User: One methionine on the target, a DUF4354 family protein from Enterobacteriaceae, meets tyrosines from two different loops of a nanobody binder. I want to understand the interface around it.

The target sequence is: MIIQAIPSSEETVVVEGKPMYEKTFKVVVYSKAKEPIELTGYVGCYKAFDEKGKEFDGRMVQADLLGTLKEGAKEGEISFVSDDESIYNAKFVKWSKDCPKLAKHPQ

The starting nanobody is: QVQLQESGGGLVQAGGSLRLSCAASGSKYVFDGMGWYRQAPGKQRELVAVIEFGRTDYADSVKGRFTISRDNAKNTVYLQMDSLRPEDTAVYYCNAYYIGSVRIEYWGQGTQVTVSS

The predicted pose of the binder on its target:
């Protein structure tokens, strides 16, 4: 599985009256594998990384980048939102099985 | 801007059923989770049900009677409420959120559910 991510925007956004930093990527995910790959939120998550390996996990994903992938490609946008401006240094996107804990009781 | 709009509330007799809907607009991204809370007069808001990706969880008081589901294509979450009781009377609020180091969540305005005996 190969993930190609191209930065498309960097914006300040307001979340509950507070300024946050948003970096958006145009993403293509493709596979030549015969076996299906499950890109679902309880299996894994997309993460962003800078060149020094700092990771960011506050992501918003278009539906077309999720689901079953088998010999083909998925395309869409992923946006990452952080209170840390260093998110703008992110250049890579990977699929990870080491994801934030899913809440048993939402806030 | 993201907006959540609840519908399907109303007056129903005890033992009856209602189906609540909550439609999200203004986001092109899939929410990590969506859920339902309720608040009766003079009481604190409480979790009723949540669906987070494919996992569901329920308050003990509604298990076996209520079913949460979602349609990602319509950006909509549903609450099927069966075997309704007078204690289910409350304003029901829709919630949707993204998981991460930054908390991003949205709330609807609420829909009234009234269960008469």

Advisor: That is the target's M60, contacted by the binder's Y29 in CDR1 and Y98 in CDR3. Numbering runs sequentially along each chain, without an antibody scheme. All structures and outcomes here are computed predictions, and none comes from an experiment. Each mutant is compared with its parent, the best design up to that point.

User: The binder's R103, in CDR3, only grazes the target's V15. What is the expected binding outcome of R103D?

Advisor: Probably improved binding, and this mutant becomes the parent. The aspartate also just grazes V15, but elsewhere the binder's Y37 and L47 engage the target's K104, and the binder's D60 forms a backbone hydrogen bond with the target's Q107. The charge reversal may suit the target's lysine-bearing tail, though no direct contact explains it.

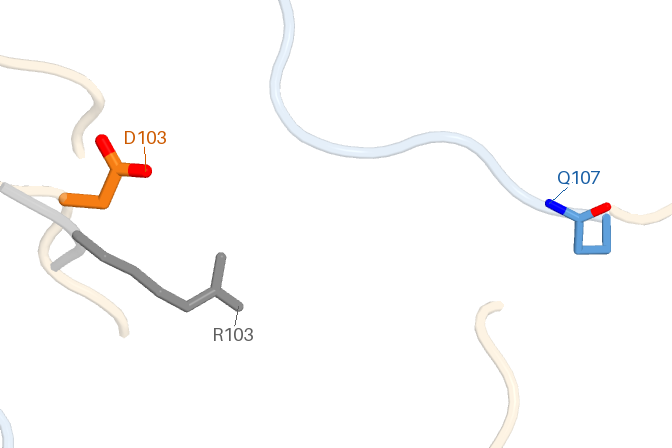
R103D is shown with the target's Q107, the old side chain in gray, the new one in orange and the target in blue. Here and below, any dashes link polar atoms that lie close in one sampled model; the text follows the consensus of the predictions, so the two can differ.

User: The binder's Y29 lies against the target's M60, V61, Q62, E77 and S79. Is Y29F favourable?

Advisor: It is predicted to be neutral, so the parent stays. Phenylalanine keeps those contacts and adds the target's I78, suggesting that the hydroxyl is dispensable.

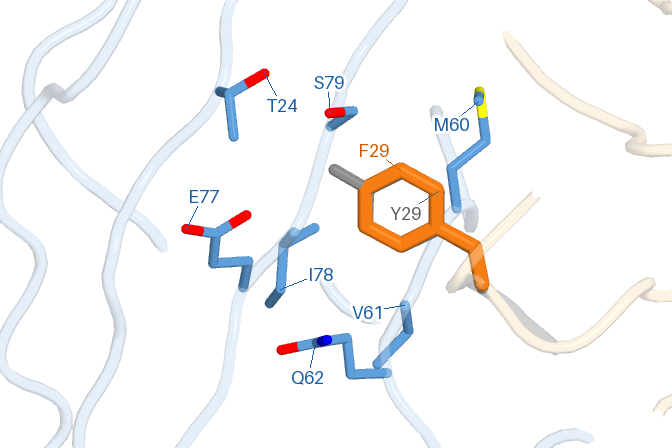
Y29F is shown with the target's M60, V61, Q62, E77, I78 and S79.

User: In CDR2, the binder's V50 touches the target's K104 and P106, and R55 brushes its Y42 and L102. In CDR3, Y97 rests against the target's K104. Rate V50T/R55N/Y97R.

Advisor: Most likely harmful, and it is not kept. None of the new residues holds a steady target contact, and the binder's Y37 and L47 lose K104. An arginine may be repelled by that lysine, but the three substitutions cannot be judged separately.

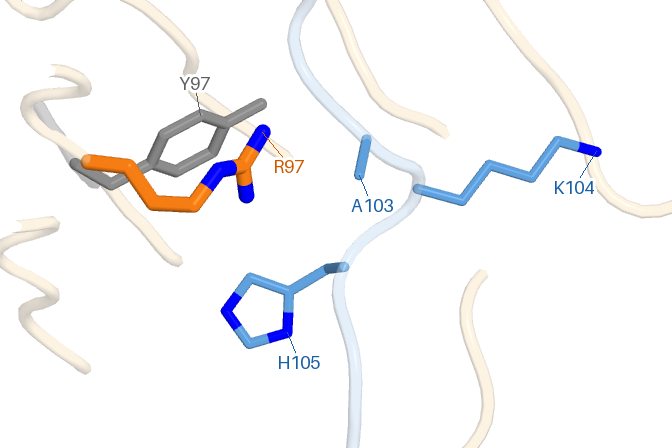
Y97R is shown with the target's A103, K104 and H105.

User: How would binding shift with Y98D, which replaces the CDR3 tyrosine lying on the target's M60?

Advisor: It would likely weaken greatly, so tyrosine stays. Aspartate hardly reaches M60, and the binder's S101 loses a hydrogen bond to the target's D57. New CDR2 contacts evidently do not compensate. A short, charged side chain is probably a poor cover for a hydrophobic methionine.

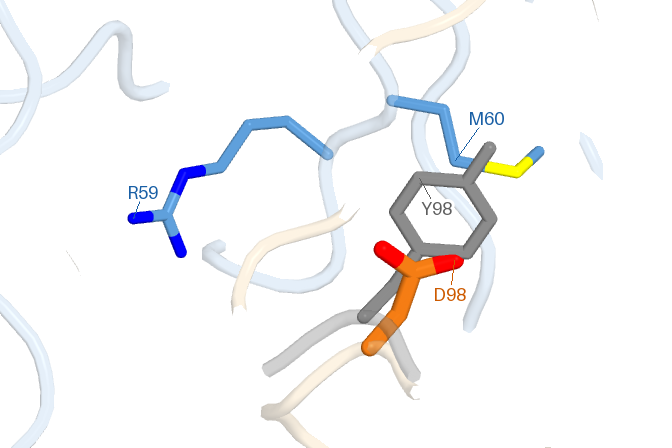
Y98D is shown with the target's R59 and M60.

User: The binder's F53, in CDR2, contacts the target's G41, Y42 and R59. Its N95 skims the target's K104, which Y97 also touches. What is expected of F53L/N95L/Y97S?

Advisor: Probably much diminished binding, so the parent stands. Leucine at 53 keeps G41 and R59 and makes a backbone hydrogen bond with Y42, but L95 and S97 have no lasting target contact. The binder's Y37 trades K104 for the target's H105 and P106. Releasing the lysine may contribute, though no single substitution can be blamed.

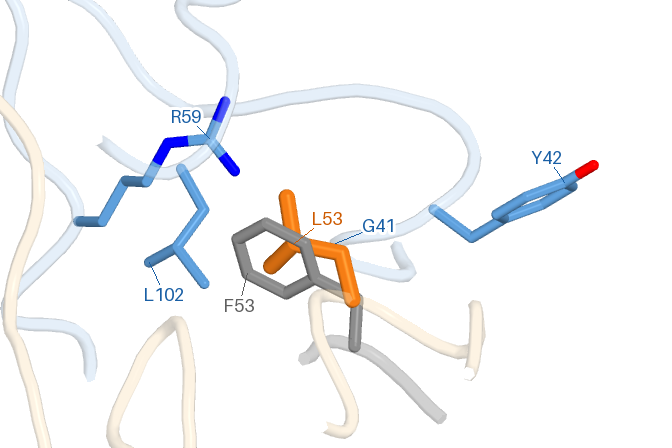
F53L is shown with the target's G41, Y42, R59 and L102.

User: Is Y29Q a favourable change for the ring spanning the target's M60 to Q62, E77 and S79?

Advisor: No, it is predicted to be unfavourable and is dropped. Glutamine retains only M60 and V61, and the neighbouring binder residue K28 loses its salt bridge with E77. A flexible amide seems unable to cover the same surface as a ring.

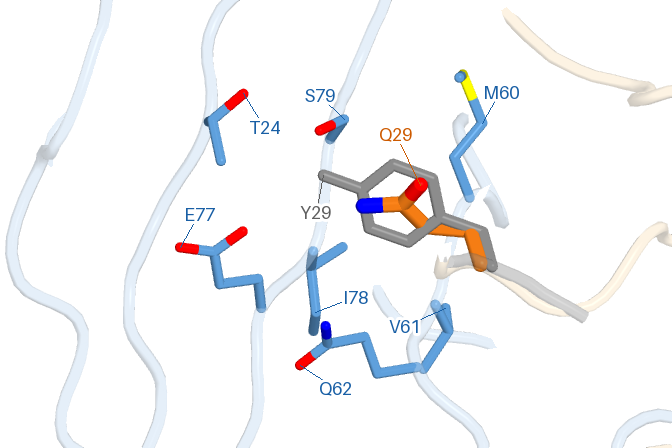
Y29Q is shown with the target's M60, V61, Q62, E77 and S79.

User: Rate Y29D, at that same tyrosine.

Advisor: Very harmful, most likely, and tyrosine remains. The model cannot place this mutant on the target with confidence, so its contacts are unknown. Plausibly, removing the ring and putting a negative charge near the target's E77 both hurt.

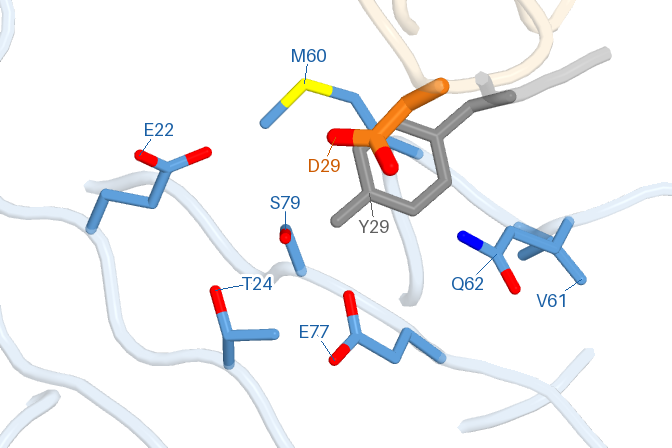
Y29D is shown with the target's E22, M60, V61, Q62, E77 and S79.

User: The binder's G100, in CDR3, lightly touches the target's D57 and G58. How would binding shift with G100H?

Advisor: It would likely weaken, so glycine stays. Histidine reaches the target's D57 and P100, but the binder's I99 loses P100, and S101 loses a hydrogen bond to D57 and its contact with the target's S82. The added bulk appears to displace its neighbours.

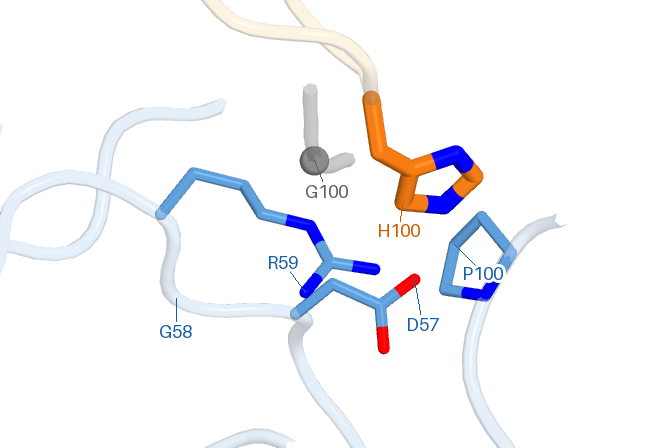
G100H is shown with the target's D57, G58, R59 and P100.

User: The binder's N95 and Y97 sit by the target's K104, and Y98 covers its M60. What outcome is expected for N95K/Y97A/Y98V?

Advisor: Probably a large loss of binding, leaving the parent unchanged. The pose shifts, K95 merely brushes the target's P106, and A97 has no stable contact. V98 still touches M60, and the binder's D32 gains a salt bridge with the target's R59, but Y37 and L47 again let go of K104. Added positive charge and lost rings could each contribute.

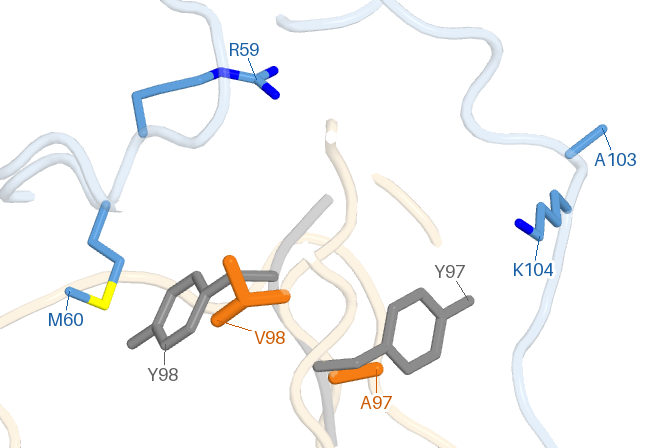
Y98V and Y97A are shown with the target's R59, M60, A103 and K104.

User: The binder's S101, in CDR3, hydrogen bonds to the backbone of the target's D57 and touches its S82. Is S101G favourable?

Advisor: Neither favourable nor harmful in the prediction, so it is not adopted. Glycine gives up those bonds and only skims the target's D57, G58 and V81. The salt bridge between the binder's D32 and the target's R59 appears here too, and may offset the loss.

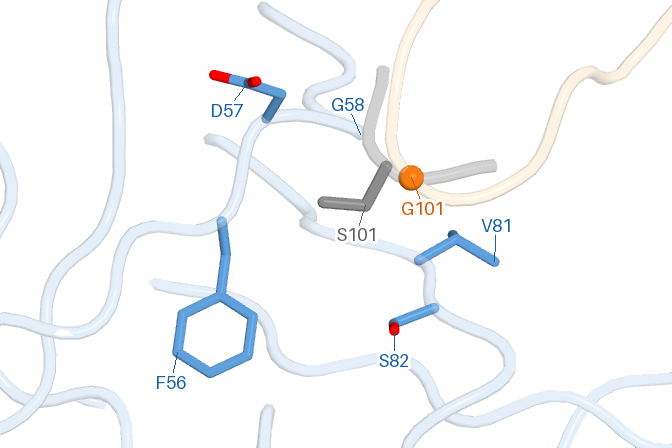
S101G is shown with the target's F56, D57, G58, V81 and S82.

User: Rate V50W, where the binder's valine meets the target's K104 and P106.

Advisor: Neutral, most likely, and valine stays. Tryptophan contacts the target's H105 instead. The binder's Y37 and L47 lose K104, while its D32, Y97 and I99 gain the target's R59, L102 and K101, respectively. The target's tail seems able to accommodate the bulk through an even exchange of contacts.

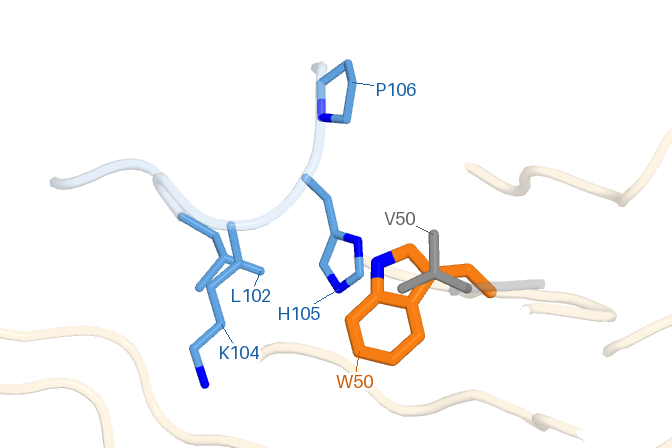
V50W is shown with the target's L102, K104, H105 and P106.

User: How would binding shift if Y29I replaced the binder's ring on the target's M60 to Q62, E77 and S79?

Advisor: It would likely weaken sharply, and the mutant is discarded. No reliable pose emerges. Of the replacements here, only phenylalanine matches tyrosine, so the patch appears to need a flat aromatic ring, with hydrophobicity alone falling short.

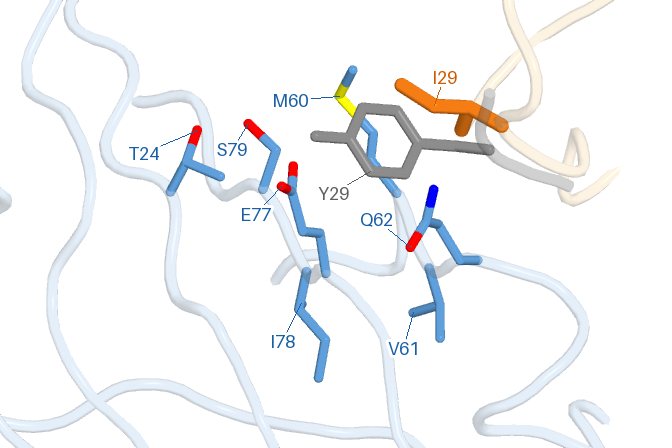
Y29I, overlaid on the parent's pose, is shown with the target's M60, V61, Q62, E77 and S79.

User: What is the expected outcome of S101D, at the binder serine that bonds to the target's D57 backbone and touches S82?

Advisor: Probably improved binding, and this becomes the parent. Aspartate preserves the hydrogen bonds and rests against the target's F56 and D57, while the binder's V102 gains the target's V15. The closer fit apparently outweighs having two negative charges near each other. Since glycine is tolerated, this position looks useful but not essential.

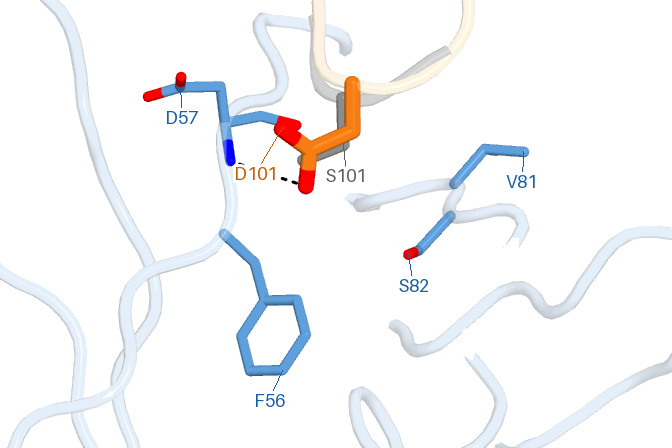
S101D is shown with the target's F56, D57, V81 and S82.

User: The binder's F53 touches the target's G41, Y42 and R59, G54 has no steady partner, and Y97 leans on the target's K104. Is F53Y/G54V/Y97D favourable?

Advisor: Yes, it is predicted to be favourable, and all three substitutions carry forward. Y53 keeps G41 and Y42, V54 remains without a partner, and D97 forms a salt bridge with K104 and touches the target's L102. The binder's E52 and R55 also engage Y42, although Y37 loses its bond to K104. The charge pairing is an attractive explanation, since the mutants carrying arginine, serine or alanine at 97 all fare worse than their parent. However, position 97 never changes alone.

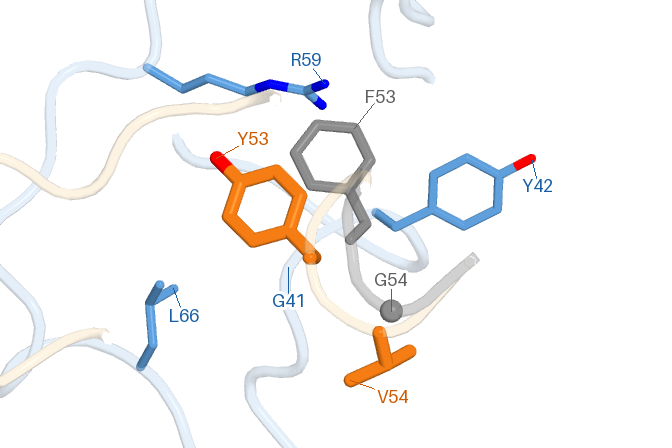
F53Y and G54V are shown with the target's G41, Y42, R59 and L66.

User: The binder's I99, in CDR3, nestles among the target's R59, P100, K101 and L102. Rate I99S.

Advisor: Harmful, most likely, so isoleucine stays. Serine keeps only L102 and adds a hydrogen bond to the backbone of the target's A103. It is probably too small and polar to fill the space.

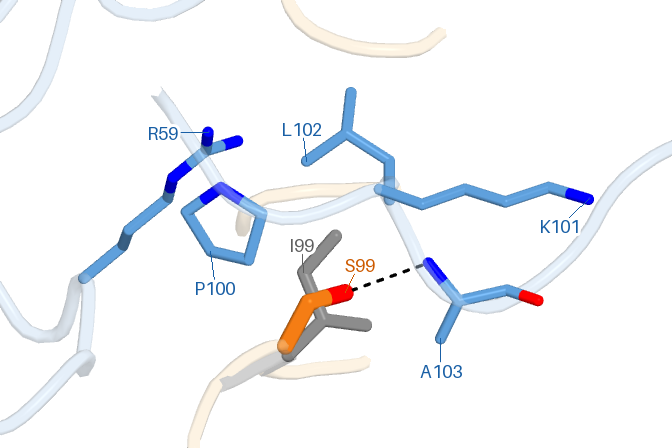
I99S is shown with the target's R59, P100, K101, L102 and A103.

User: How would binding shift with I99Y, at that same spot?

Advisor: It would likely weaken a great deal, and it is not kept. Tyrosine touches the target's R59 and L102 but loses P100 and K101, and the binder's E52, Y53 and R55 all lose the target's Y42. The ring may be too bulky, disturbing CDR2 as well.

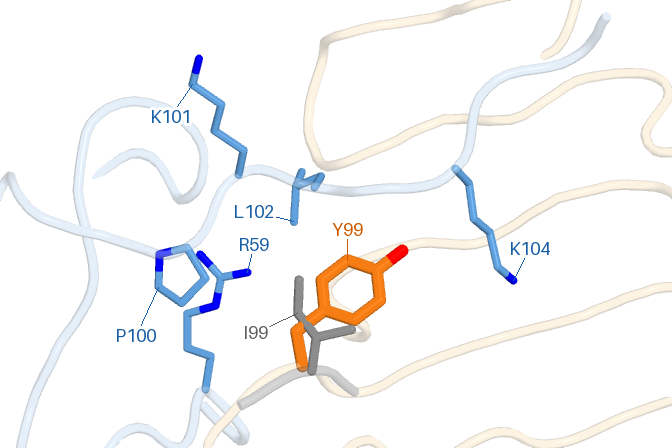
I99Y is shown with the target's R59, P100, K101, L102 and K104.

User: Which design comes out best overall?

Advisor: The one carrying F53Y/G54V/Y97D/S101D/R103D. It is predicted to bind far better than the starting nanobody, with a confidently modelled interface.

Its sequence is: QVQLQESGGGLVQAGGSLRLSCAASGSKYVFDGMGWYRQAPGKQRELVAVIEYVRTDYADSVKGRFTISRDNAKNTVYLQMDSLRPEDTAVYYCNADYIGDVDIEYWGQGTQVTVSS

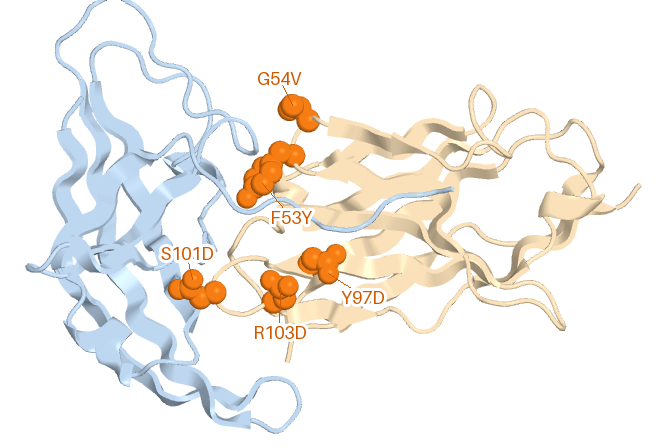
The whole final complex is shown with the target in pale blue, the binder in pale orange and the side chains that differ from the start as orange spheres.

User: What does this target want from a binder?

Advisor: The predictions favour aromatic rings around the target's M60: tyrosine or phenylalanine at binder position 29, and tyrosine at 98. They favour a medium-sized hydrophobic residue such as isoleucine at 99, against the target's R59 and P100 to L102, with glycine beside it at 100.

They also favour aspartate at binder positions 101 and 103, and possibly at 97, facing the target's K104, although that evidence comes from a combined mutant. In the best model, the binder's K28 pairs with the target's E77, its D32 and E52 with R59, and its E105 with K104, while Y53 and R55 hold the target's Y42. Binder position 50 tolerates extra bulk without gain.

The predictions argue against non-aromatic residues at 29, aspartate at 98, serine or tyrosine at 99, histidine at 100 and, more tentatively, added positive charge near the target's K104.